The starting design was a nanobody modelled against a bacterial enzyme, aminoglycoside N(6')-acetyltransferase type 1, and it sat on the enzyme mainly through CDR2 and CDR3.

The target: MSATHPYSFRKATPDDLALLAAWQAHPHVREWWGSAEPYDAADLADPRVTRCIVSIHGRPFAFMQDYTVHGWTDHHFVDLPKGARGIDQYIGEPELLGLGHGSAFIGARMQVLFDQGAPVIATDPHPDNARAIAVYRKLGFASAGPPQETRWGLILPMLARR

The starting nanobody: QVQLQQSGGGLVQAGGSLRLSCAASGRTDSITAVGWFRQAPGKEREFVGGIRLYDDRITYADSVRGRFTISRDDAKATVYLQMNSLKPEDTAVYYCATSSGRFGSTREADMEIWGQGTQVTVSS

With residues numbered sequentially along each chain, binder Arg52 and Arg57 faced an acidic patch of target Glu37, Asp40 and Asp43. In CDR3, Arg102 paired with target Asp88 and Asp124, while Phe103 lay against target Trp33 and Asp88. Nothing was measured: the structures were predicted, and every effect on binding was computed from them.

Trial 1 made Tyr54→Trp/Asp110→Arg, and computed binding fell below that of the parent, the best design so far. Binder Tyr54 had rested on target Trp152, and binder Asp110 had formed a salt bridge with target Arg30. Reversing that charge plausibly brought repulsion, but the variant could not be placed reliably, and neither replacement was isolated.

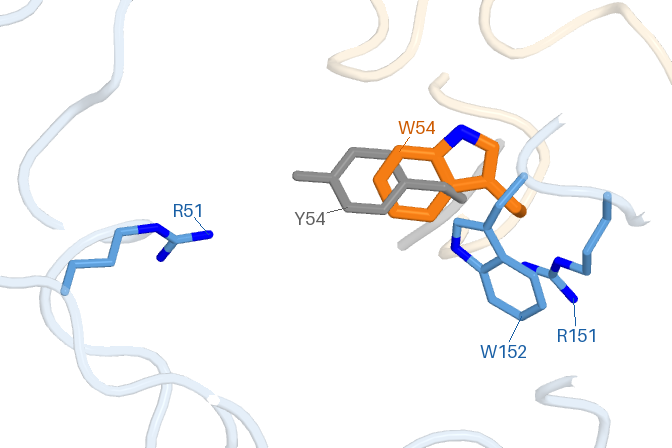
Tyr54→Trp overlaid on the parent's pose, with the old side chain gray, the new one orange, and target Arg51, Arg151 and Trp152 blue. Here and below, any dashes link polar atoms that lie close in one sampled model; only those that persist from model to model count as bonds in the text.

Trial 2, Asp110→Glu, weakened the modelled interaction. The charge was preserved, so the shorter aspartate may have fitted better against target Arg30 and Ser35, although the glutamate's position was uncertain.

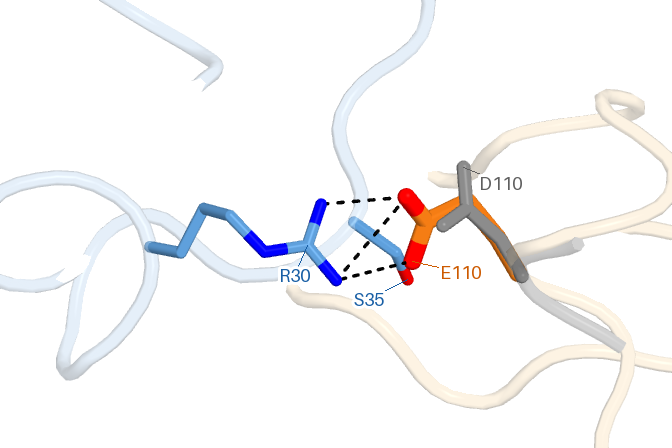
Asp110→Glu beside target Arg30 and Ser35.

With Arg107→Trp in trial 3, computed binding went down. This CDR3 arginine had sat near target Arg30, so removing its charge might have been expected to help. The old contact did not explain the loss, and no dependable new arrangement emerged.

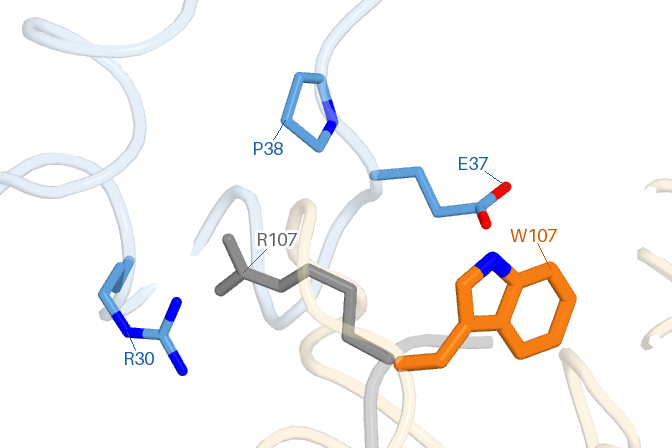
Arg107→Trp overlaid on the parent's pose, near target Arg30, Glu37 and Pro38.

Trial 4 combined Arg107→Gly/Asp110→Glu, and the modelled interaction got weaker, with no clear placement. Glycine removed the like charge near target Arg30 but may have loosened the loop; the glutamate had already lost ground alone.

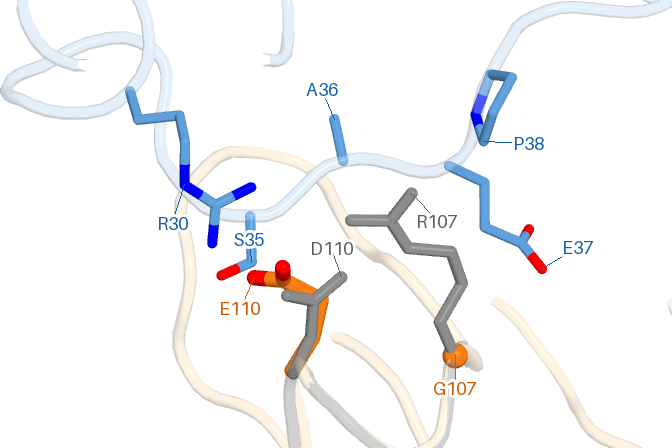
Arg107→Gly/Asp110→Glu overlaid on the parent's pose, with target Arg30, Ser35 and Glu37.

Gly104→Asn, in trial 5, lowered computed binding. The glycine's backbone had hydrogen-bonded to that of target Glu37. A side chain may have hindered this close approach, though the new geometry remained unresolved.

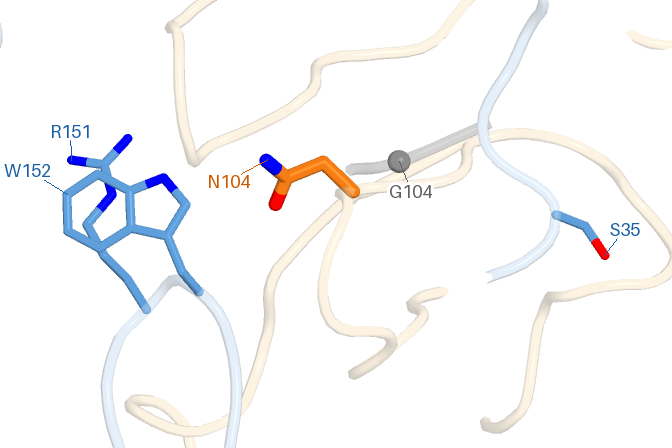
Gly104→Asn with target Ser35, Arg151 and Trp152.

Trial 6 introduced Asp29→Leu/Phe103→Tyr/Ser105→Gly/Asp110→Pro, and computed binding dropped. Proline could not keep the salt bridge to target Arg30, and glycine removed a side chain lying against target Ser35 and Ala36. Without a trustworthy complex, the combined effects could not be untangled.

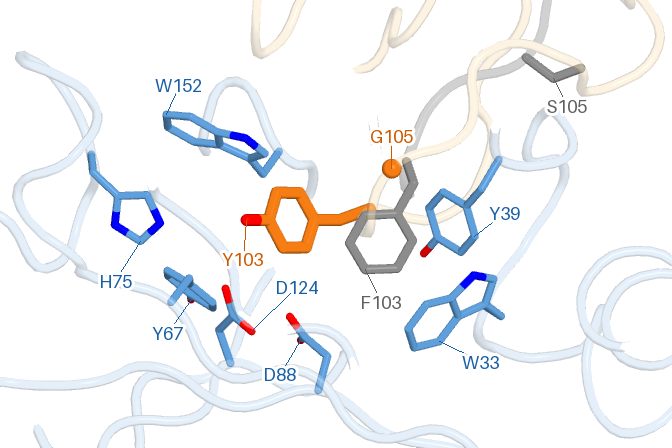
Phe103→Tyr/Ser105→Gly overlaid on the parent's pose, among target Trp33, Asp88, Asp124 and Trp152.

In trial 7, Asp29→Leu/Ile31→Asn/Arg57→Tyr/Ser105→Tyr gave a weaker modelled interaction and an uncertain placement. Losing binder Arg57's salt bridges to target Asp40 and Asp43 was one possible cause, as was extra bulk at binder position 105.

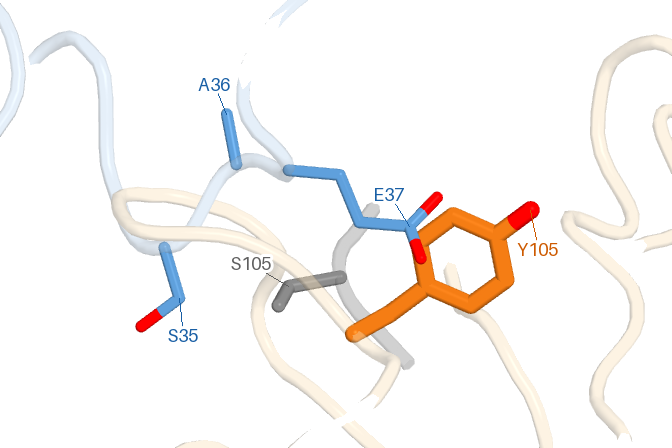
Ser105→Tyr overlaid on the parent's pose, beside target Ser35, Ala36 and Glu37.

Trial 8 made Asp55→Asn, and computed binding went up. This CDR2 aspartate had sat close to another negative charge, target Asp43. Asparagine, similar in shape but neutral, only grazed target Asp43, Arg48 and Trp72, so the gain probably came from relieving repulsion. The like-charge contact between binder Asp29 and target Glu149 also disappeared. This variant became the parent.

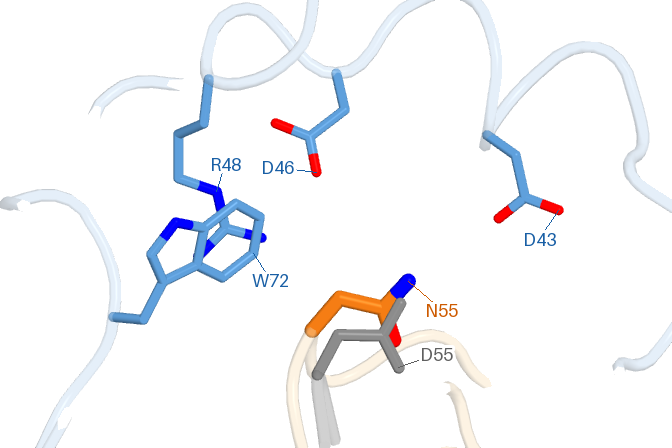
Asp55→Asn among target Asp43, Asp46, Arg48 and Trp72.

Thr59→Gly/Thr106→Asn, in trial 9, made the modelled interaction much weaker. Binder Thr59 had merely brushed target Glu37 and Asp40, whereas binder Thr106 had hydrogen-bonded to Glu37. Disturbed bonding or a more flexible CDR2 could have been responsible, but no reliable structure distinguished them.

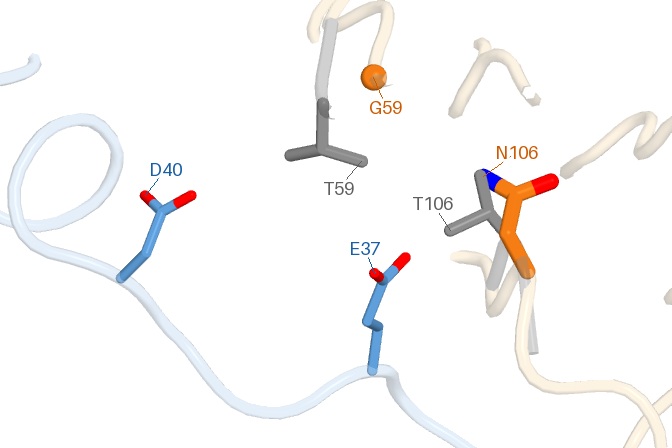
Thr59→Gly/Thr106→Asn near target Glu37 and Asp40.

Trial 10 brought Thr32→Tyr/Arg57→Tyr/Arg102→Asn/Gly104→Phe, and computed binding fell steeply. The variant, which could not be positioned with confidence, lacked the arginines that had paired with target Asp40 and Asp43 and with Asp88 and Asp124. Those losses probably mattered, though a ring replacing the binder's glycine could also have crowded the site.

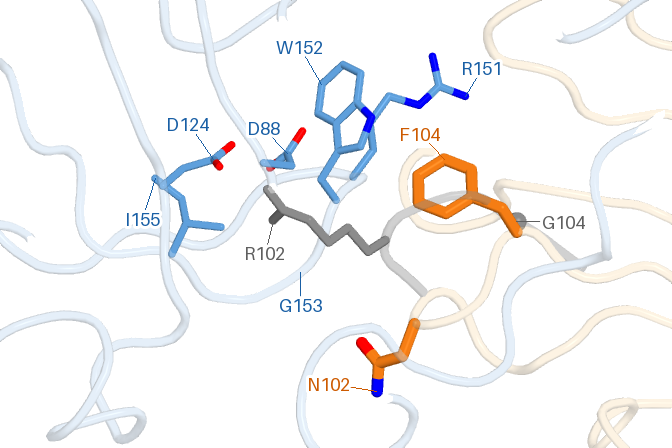
Arg102→Asn/Gly104→Phe overlaid on the parent's pose, with target Asp88, Asp124, Arg151 and Trp152.

With Leu53→Gln/Asp56→Glu in trial 11, the modelled interaction got stronger. Neither old CDR2 residue had held a lasting contact. Now binder Gln53 hydrogen-bonded to target Arg151, including through backbone, and binder Glu56 to target Thr73, while binder Tyr54 gained a hydrogen bond to target Arg51. A polar amide and a longer acid seemed to reach partners their predecessors could not, though their shares of the gain were unknown. Both were carried forward.

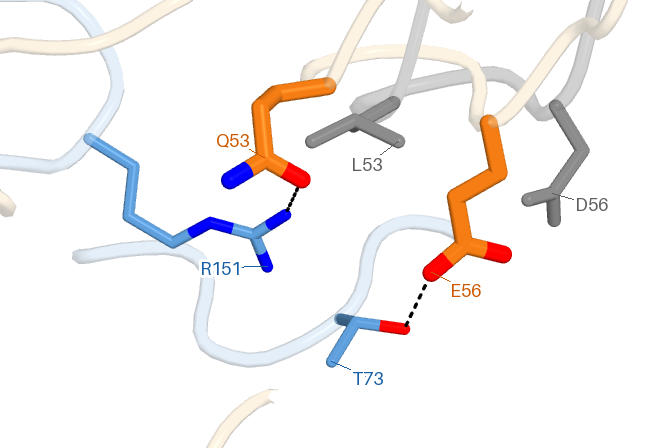
Leu53→Gln/Asp56→Glu with target Thr73 and Arg151.

Trial 12, Gln53→Asp/Phe103→Val, sent computed binding sharply down and left the placement unclear. Despite its complementary charge, aspartate may have been too short to reproduce glutamine's bonding to target Arg151, and valine offered no ring to lay against target Trp33.

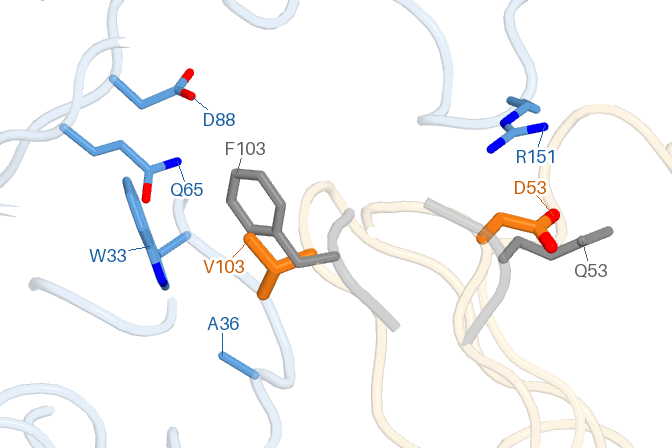
Gln53→Asp/Phe103→Val with target Trp33, Gln65, Asp88 and Arg151.

After Gln53→Trp/Tyr54→Arg/Glu56→Asp/Thr106→Leu in trial 13, the modelled interaction was far weaker. The old residues had hydrogen-bonded to target Arg151, Arg51, Thr73 and Glu37 respectively, and the tyrosine had also nestled against target Trp72 and Trp152. The new arginine may have been repelled by target Arg51, but the complex was too uncertain to tell.

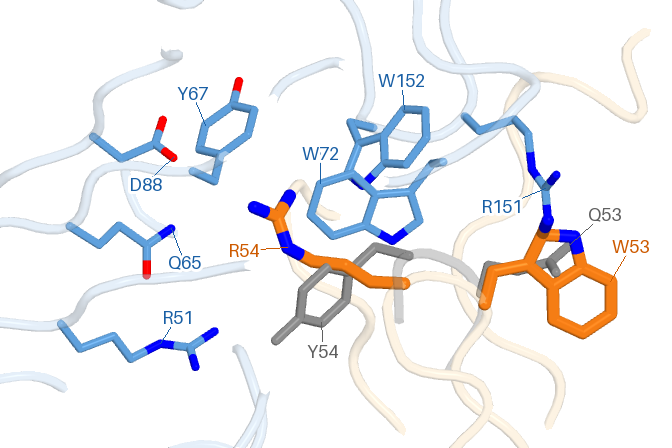
Gln53→Trp/Tyr54→Arg among target Arg51, Trp72, Arg151 and Trp152.

Trial 14 made Phe103→Arg, and computed binding went down by a large margin. The arginine kept the contact with target Trp33 and even added a salt bridge to target Asp88. Elsewhere, however, binder Tyr54 lost its packing against target Trp72, as did binder Ser105 against target Ala36 and Glu37. The new charge pair apparently came at the expense of the wider fit.

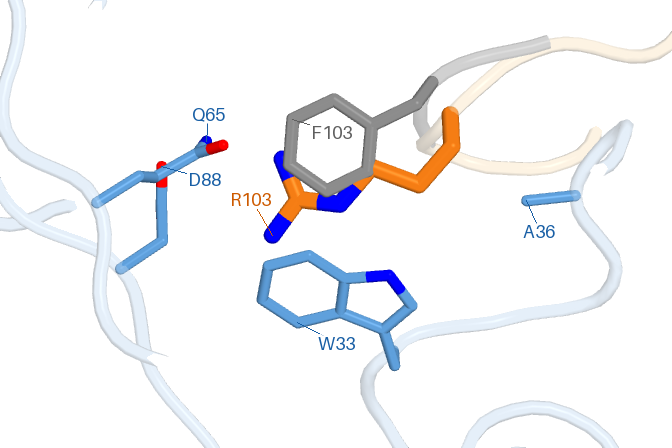
Phe103→Arg with target Trp33, Ala36, Gln65 and Asp88.

In trial 15, Asp29→Tyr/Ser100→Glu/Phe103→Tyr/Glu112→Asp strengthened the modelled interaction. Binder Tyr103 kept a ring against target Trp33, also met target Trp152, and hydrogen-bonded to target Gln65 and Asp88, as its added hydroxyl would allow. In CDR1, Tyr29 lay against target Glu149, which the aspartate had only skimmed. Binder positions 100 and 112 had no consistent contact before or after. The tyrosines offered the likeliest explanation, but neither was isolated, and Phe103→Tyr had belonged to a losing combination in trial 6. All these replacements were kept.

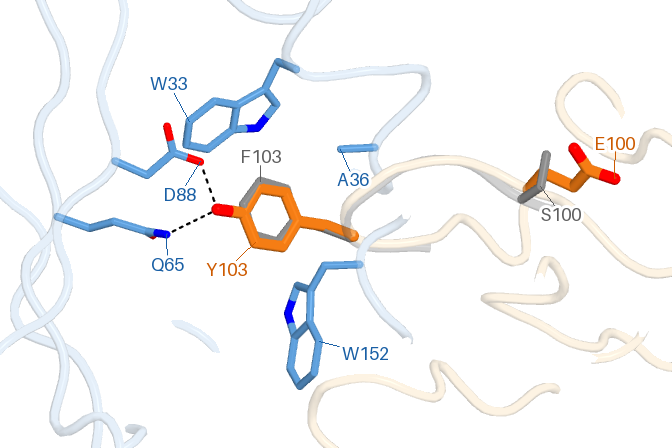
Ser100→Glu/Phe103→Tyr with target Trp33, Gln65, Asp88 and Trp152.

That variant was the best overall, carrying Asp29→Tyr/Leu53→Gln/Asp55→Asn/Asp56→Glu/Ser100→Glu/Phe103→Tyr/Glu112→Asp. Its interface was confidently predicted, and its computed binding stood far above the starting design's.

Its sequence: QVQLQQSGGGLVQAGGSLRLSCAASGRTYSITAVGWFRQAPGKEREFVGGIRQYNERITYADSVRGRFTISRDDAKATVYLQMNSLKPEDTAVYYCATSEGRYGSTREADMDIWGQGTQVTVSS

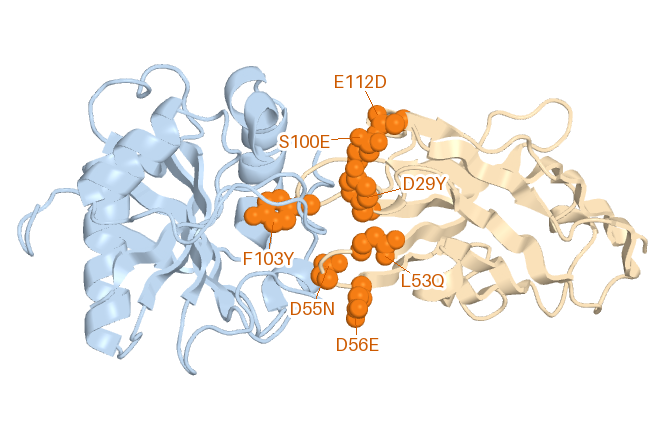
The whole final complex, with the target pale blue, the binder pale orange, and side chains that differ from the start as orange spheres.

Taken together, the predictions favored a binder that met the target's acidic patches with arginines at 52, 57 and 102, and its tryptophans with aromatic rings at 54 and 103, where tyrosine could also form hydrogen bonds. They preferred neutral asparagine at binder position 55, near target Asp43. Within combinations, they favored glutamine at 53 and glutamate at 56 for hydrogen bonding, and tyrosine at 29 for packing. Along the target stretch from Ser35 to Pro38, they supported keeping binder Gly104, Arg107 and Asp110 and, less directly, Ser105 and Thr106. They argued against placing an acid beside target Asp43, stripping out the salt-bridging arginines, or trading the binder's ring at 103 for a positive charge, even one that found a partner.